Engineer: The target is 4-hydroxybenzoyl-CoA thioesterase from an Oceanospirillaceae bacterium: MPSALQTLQTPVLKDWIDYNDHLNDAYYLVIFTKATDTLQNHLGLTLEHIKNTGETLFTVESHLAYVQQIGVGEMVTVTSKILETDTKRMRIFHSMFNDQDELLATVEMLLICYNLESQKVTDFSLMMQQSLSLFASEYGPLTWPENAGKGIALKRA

The starting minibinder is: MERIRREIAIISEIFRLILSGDYEEAKRIEDRQLLEGDFSEEAQDILITEFSAASAALRAGDPERARRQAAFFLSLIEEGLRRLEAQQ

Co-folded model of the target and the binder:
Amino acid sequence: MPSALQTLQTPVLKDWIDYNDHLNDAYYLVIFTKATDTLQNHLGLTLEHIKNTGETLFTVESHLAYVQQIGVGEMVTVTSKILETDTKRMRIFHSMFNDQDELLATVEMLLICYNLESQKVTDFSLMMQQSLSLFASEYGPLTWPENAGKGIALKRA
Amino acid sequence: MERIRREIAIISEIFRLILSGDYEEAKRIEDRQLLEGDFSEEAQDILITEFSAASAALRAGDPERARRQAAFFLSLIEEGLRRLEAQQ
């Protein structure tokens, strides 16, 4: 039983490669941002919903950790968890894997509910509250990732 | 113009396969076009984003949602193509 939603599966594209023929460090975040878009869509923040209501999510903070390199044409899979929420924010965690299920990178993100029409931070709509409750019942973290909430440090945890 | 029409045609084919339930064929074409296609970065981004949304719905056991989202997306790109052709 998967404990996390698969939000992206894509080959590494030529446009994402740096001069050493590996995925450029900035493009790990680009891939994770696409995974965030998928998660938003899954929660009901579809293209149609956003256009009709203005309700969306903005990223406030990201903590990225790099584990392993990957090259062009190799398959990447991202899985996603929602670690916690309050009335207007969610803390999410993405993990990136190669086709041998080896971890490539992680990102922990803080997102905030924002309305594009009113241009204000808002509480989650009723639809979003219901979607988050459902997601928690189906995909809630059985085990928090070891590096969730950790800052950059030289000392081993 | 000619590149944009080709990109739209290929993307439309992929999402029509999603509508008909041919998800594995849609994925094969999507992956091939991402690796081998002469797509702009914008077209690559749109394809990855919208295909991932449909894929997530399928993996969550909601194929009707995947089809609904594909249909909405198709309507947007078909309207965009009509506007471009009207400007000709």

Analyst: All structures and outcomes here are computed predictions, untested by experiment.

Engineer: Are the binder mutations Arg59Asn and Phe72Tyr beneficial for engaging the target?

Analyst: Yes, they are predicted to be, and this design becomes the baseline. Asn59, in helix 3, keeps arginine's contact with target Gln6, while Tyr72, in helix 4, gives up phenylalanine's contacts with target Leu47 and Glu48. Binder Lys27 and Leu35 gain contact with target Gln9 and Gly73, but other contacts disappear, so the gain has no clear explanation.

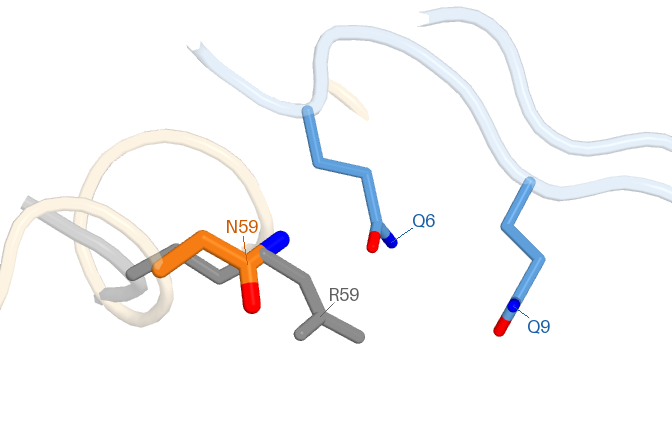
Arg59Asn near target Gln6 and Gln9, with the old side chain gray, the new one orange and target residues blue. Here and below, any dashes link polar atoms that lie close in one sampled model; the text counts only contacts that most of the models share.

Engineer: Do Leu35Gln, Tyr72Pro and Arg82Glu improve binding, or are they a liability?

Analyst: They are a large predicted liability. Gln35, in helix 2, still meets target Pro11 and hydrogen-bonds to the backbone of target Gly73. Binder positions 72 and 82 have no steady target contact before or after, so proline disrupting helix 4 is a plausible cause.

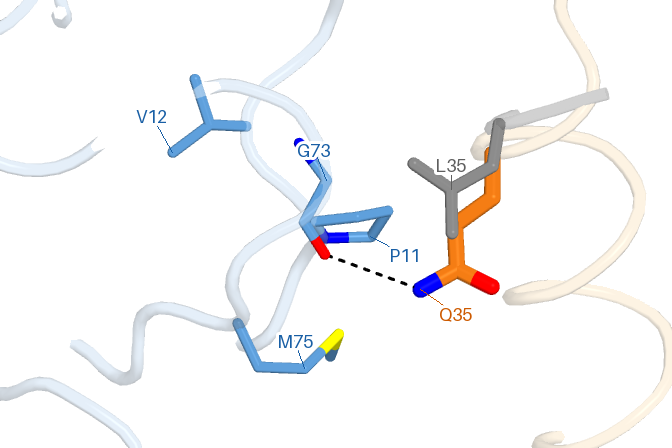
Leu35Gln beside target Pro11, Val12, Gly73 and Met75.

Engineer: Could Leu35Gly and Gln44Phe cost the binder some grip?

Analyst: Yes, the modelled grip loosens sharply, and the binder cannot be placed reliably. Leu35 rests against target Pro11 and Gly73, and Gln44, in helix 3, against target Leu13. Glycine removes a nonpolar side chain and may weaken the helix, though phenylalanine's bulk could also contribute.

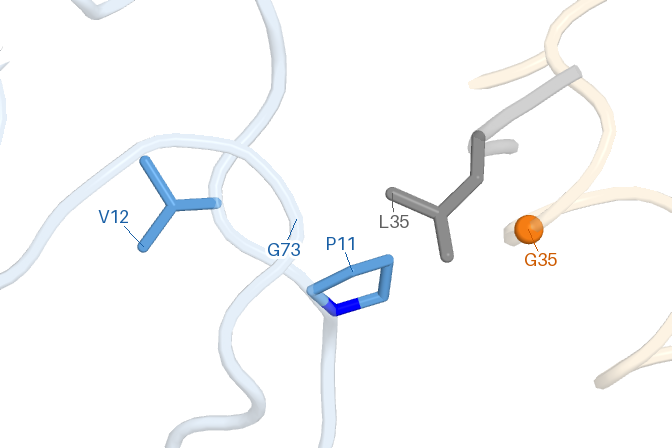
Leu35Gly near target Pro11, Val12 and Gly73.

Engineer: Can Glu30Tyr and Ser52Asn be regarded as beneficial?

Analyst: Yes, the prediction improves, and both enter the baseline. Glu30 has no steady partner, whereas Tyr30 hydrogen-bonds to the backbone of target Gln9. Asn52 trades serine's contact with target Thr38 for one with Leu8, and bonds to the same Gln9 backbone. Binder Lys27 shifts its bond to the Gln9 side chain, and Asn59 gains one to the target's Gln6 backbone. Satisfying a strand's exposed polar groups probably helps.

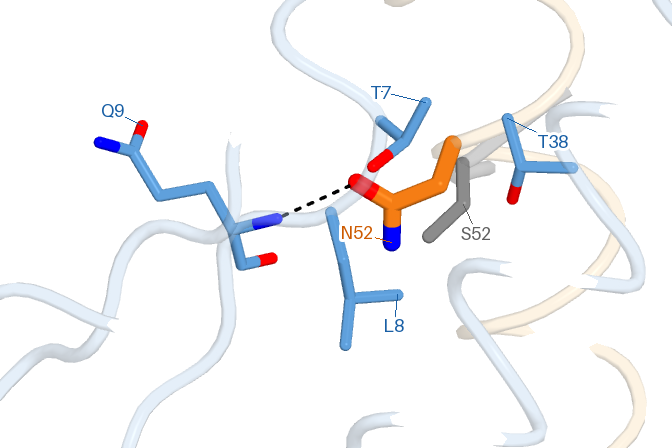
Ser52Asn beside target Leu8, Gln9 and Thr38.

Engineer: Are Leu34Asp and Ile48Ser an improvement or a liability?

Analyst: A severe liability in the prediction, with no dependable binding arrangement. In the baseline, binder Leu34 covers target Pro11 and Leu13, and Ile48 meets target Trp16. Short polar side chains probably suit this greasy patch poorly.

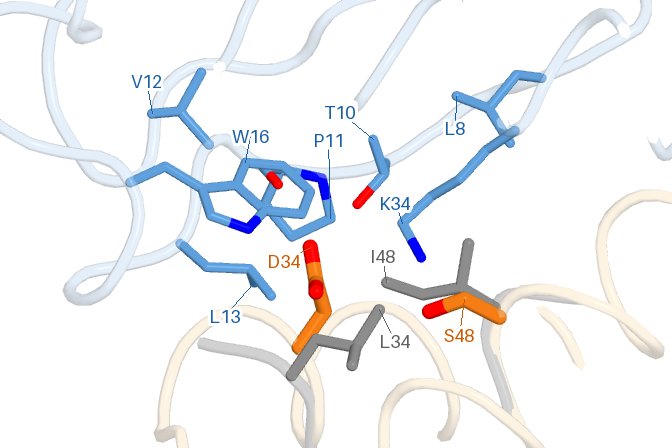
Ile48Ser and Leu34Asp, overlaid on the baseline's pose, near target Pro11, Leu13 and Trp16.

Engineer: Could Ile48Met, Ala53Val and Ala56Leu loosen the grip?

Analyst: Yes, it is predicted to loosen. All three enlarge their contacts from helix 3: Met48 reaches target Leu13 and Lys34 besides Trp16, Val53 presses against Asn41, and Leu56 against Leu5, Thr38 and His42. However, binder Lys27 and Tyr30 lose their hydrogen bonds to target Gln9. The added bulk may push the binder away from that strand.

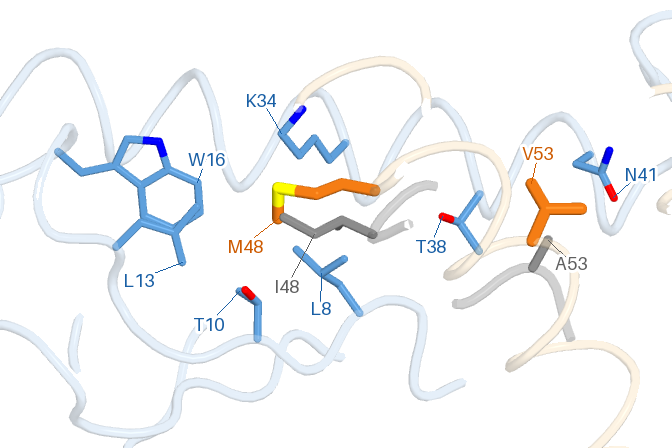
Ile48Met and Ala53Val near target Leu13, Trp16, Lys34 and Asn41.

Engineer: Do Leu34Met and Arg65Trp benefit engagement?

Analyst: No, they are computed to be very detrimental. Met34 keeps leucine's contacts with target Pro11 and Leu13, so suspicion falls on helix 4. There Arg65 hydrogen-bonds to the backbone of target Asn41 and His42, while Trp65 only leans against target Thr46. Binder Asn59 also loses its bond to target Gln6.

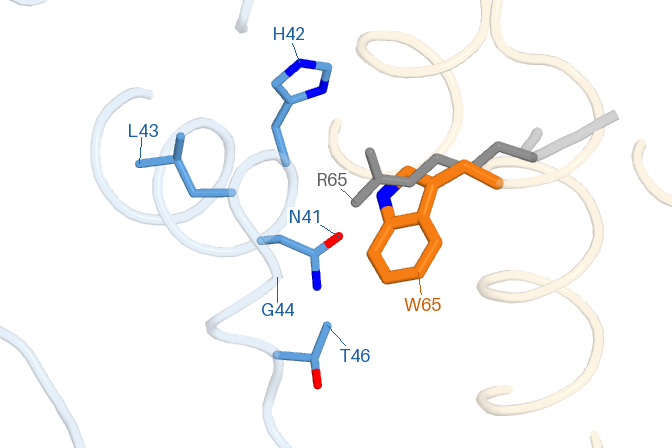
Arg65Trp near target Asn41, His42 and Thr46.

Engineer: Do Lys27Leu and Asn52Val improve binding or work against it?

Analyst: They are expected to work heavily against it, and the binder's position becomes uncertain. Both original side chains hydrogen-bond to target Gln9, which neither leucine nor valine can do. That is the likely cost, though their shares cannot be separated.

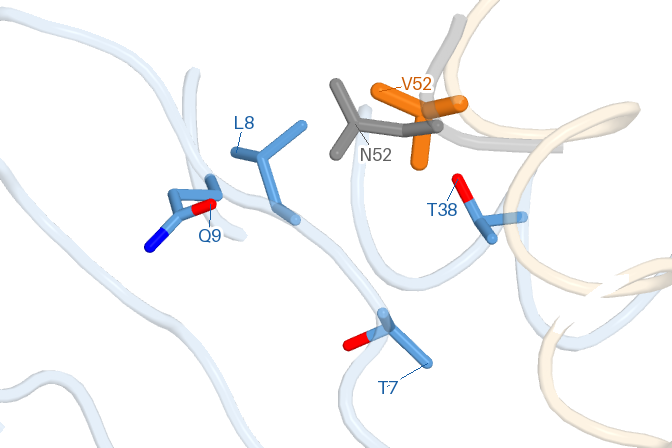
Asn52Val beside target Leu8, Gln9 and Thr38.

Engineer: Could Gln44Lys, Asp45Gly and Tyr72Asp cost some grip?

Analyst: Yes, the predicted grip loosens greatly. Lys44 only grazes target Leu13, much as glutamine does, and Asp72 loses a faint contact with target Glu48. Gly45 removes the salt bridge to target Lys34 and may destabilize helix 3. Binder Glu41 also ends up near target Asp15, where like charges could repel.

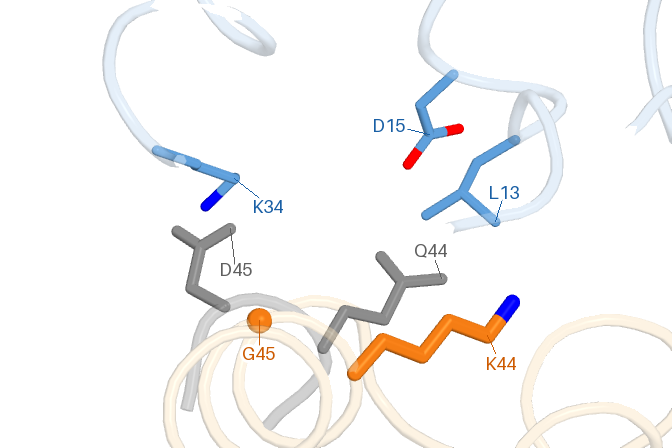
Gln44Lys and Asp45Gly near target Leu13, Asp15 and Lys34.

Engineer: Are Asp31Ile, Glu36Lys and Ala53Ser beneficial?

Analyst: Yes, they are beneficial as modelled, and all three join the baseline. In helix 2, Asp31 only brushes target Pro11 and Met75, whereas Ile31 sits against both. Position 36 stays without a steady partner, and Ser53 skims target Thr38 and Asn41 as alanine does. Replacing a charge beside nonpolar residues is the likeliest benefit, although it is not isolated.

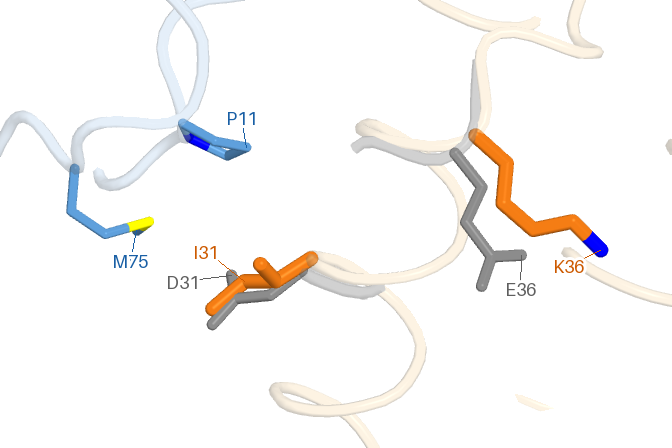
Asp31Ile and Glu36Lys, with target Pro11 and Met75.

Engineer: Would Tyr30Lys and Ala60Pro be an improvement or a liability?

Analyst: A major predicted liability, leaving no trustworthy placement. The design gives up the tyrosine that bonds to the target's Gln9 backbone. Ala60 lies lightly against target Leu5, His42 and Tyr139, and proline there may distort helix 3.

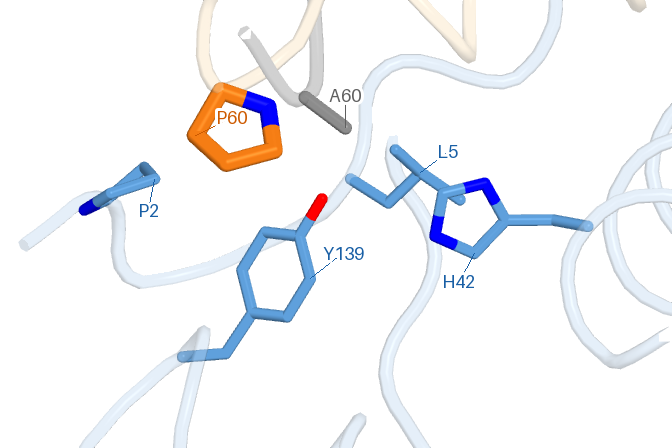
Ala60Pro near target Leu5, His42 and Tyr139.

Engineer: Could Tyr30Lys with Ser55Gln weaken the grip?

Analyst: Yes, the computed grip is far weaker, again without a reliable placement. Binder Ser55 makes only glancing contact with target Gln6. Tyr30Lys is common to both designs, suggesting that flexible lysine cannot stand in for the ring and its hydroxyl, though it never appears alone.

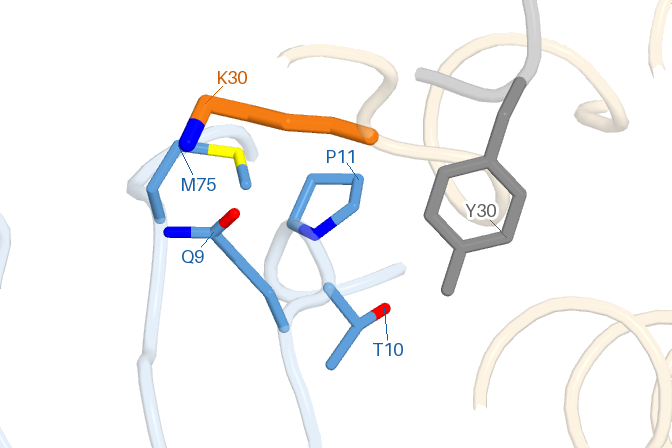
Tyr30Lys, overlaid on the baseline's pose, near target Gln9, Pro11 and Met75.

Engineer: Can Leu34Gly and Gln44Tyr be considered beneficial?

Analyst: No, they are predicted to be detrimental. Tyr44 keeps glutamine's contact with target Leu13, but Gly34 scarcely reaches target Pro11 and Leu13. The lost nonpolar cover probably outweighs a new hydrogen bond from binder Ser53 to target Asn41.

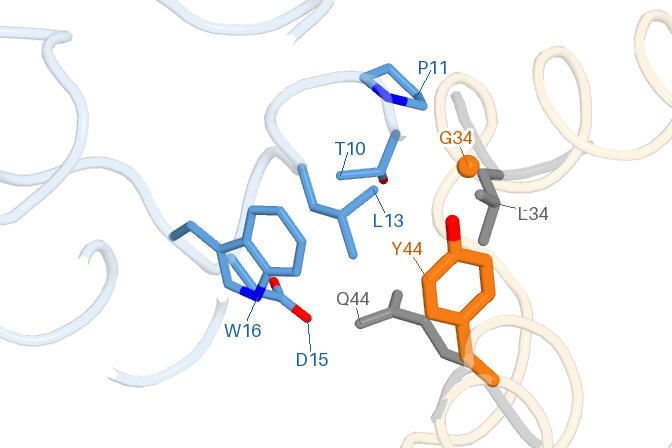
Gln44Tyr and Leu34Gly near target Pro11, Leu13 and Trp16.

Engineer: Do Asn52Arg and Arg65Leu improve binding, or are they a liability?

Analyst: They are a serious expected liability, and no convincing complex emerges. Arginine may be too long for asparagine's place beside target Leu8 and Gln9, and leucine cannot make arginine's bonds to the backbone of target Asn41 and His42.

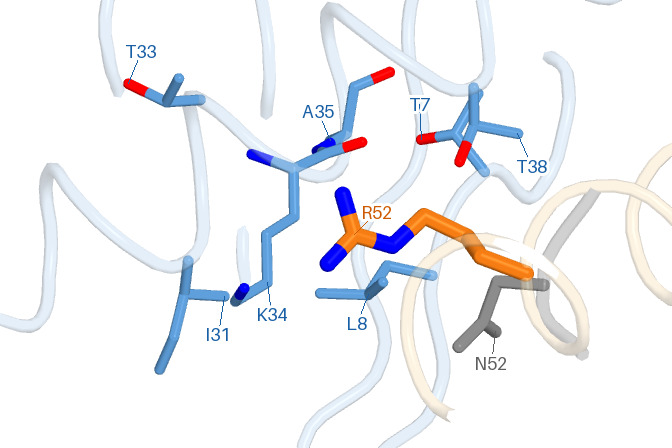
Asn52Arg, overlaid on the baseline's pose, near target Leu8, Lys34 and Thr38.

Engineer: Could Gln44Trp, Asn52Leu and Arg65Ser cost the binder its grip?

Analyst: Yes, the modelled grip loosens drastically, and the placement is unreliable. Leu52 offers no side-chain hydrogen bond to target Gln9, Ser65 is probably too short to reach target Asn41 and His42, and Trp44 adds bulk where glutamine meets target Leu13. Any of these could contribute.

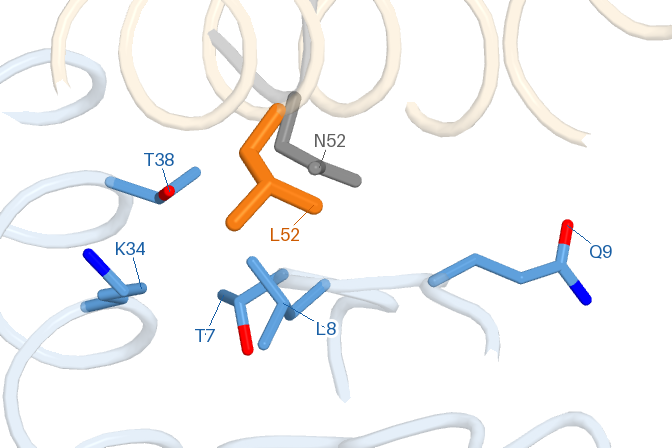
Asn52Leu, overlaid on the baseline's pose, near target Leu8, Gln9 and Thr38.

Engineer: Which design is best overall?

Analyst: The baseline carrying Glu30Tyr, Asp31Ile, Glu36Lys, Ser52Asn, Ala53Ser, Arg59Asn and Phe72Tyr. It is predicted to bind far better than the start, with a confidently modelled interface.

Its sequence is: MERIRREIAIISEIFRLILSGDYEEAKRIYIRQLLKGDFSEEAQDILITEFNSASAALNAGDPERARRQAAYFLSLIEEGLRRLEAQQ

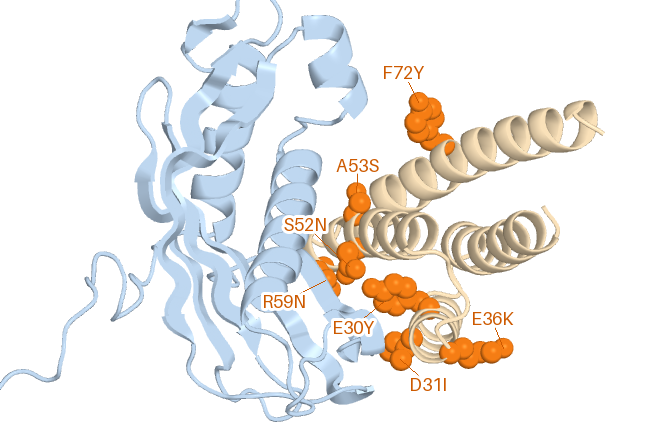
The final complex, with the target pale blue, the binder pale orange and side chains that differ from the start as orange spheres.

Engineer: What does this target want from a binder?

Analyst: The predictions favor hydrogen bonds to target Gln9 from binder Lys27, Tyr30 and Asn52, with Asn59 alongside target Gln6. They favor nonpolar side chains, Ile31, Leu34, Leu35 and Ile48, over the target's Pro11, Leu13, Trp16 and Met75. Binder Asp45 supplies a negative partner for target Lys34, and Arg65 a long donor for the backbone of target Asn41 and His42.

They disfavor stripping out those polar partners, putting glycine or short polar residues over the nonpolar patch, placing proline in the helices, and adding bulk at binder positions 48, 53 and 56 together. Because every design combines mutations, these preferences for individual positions remain inferences.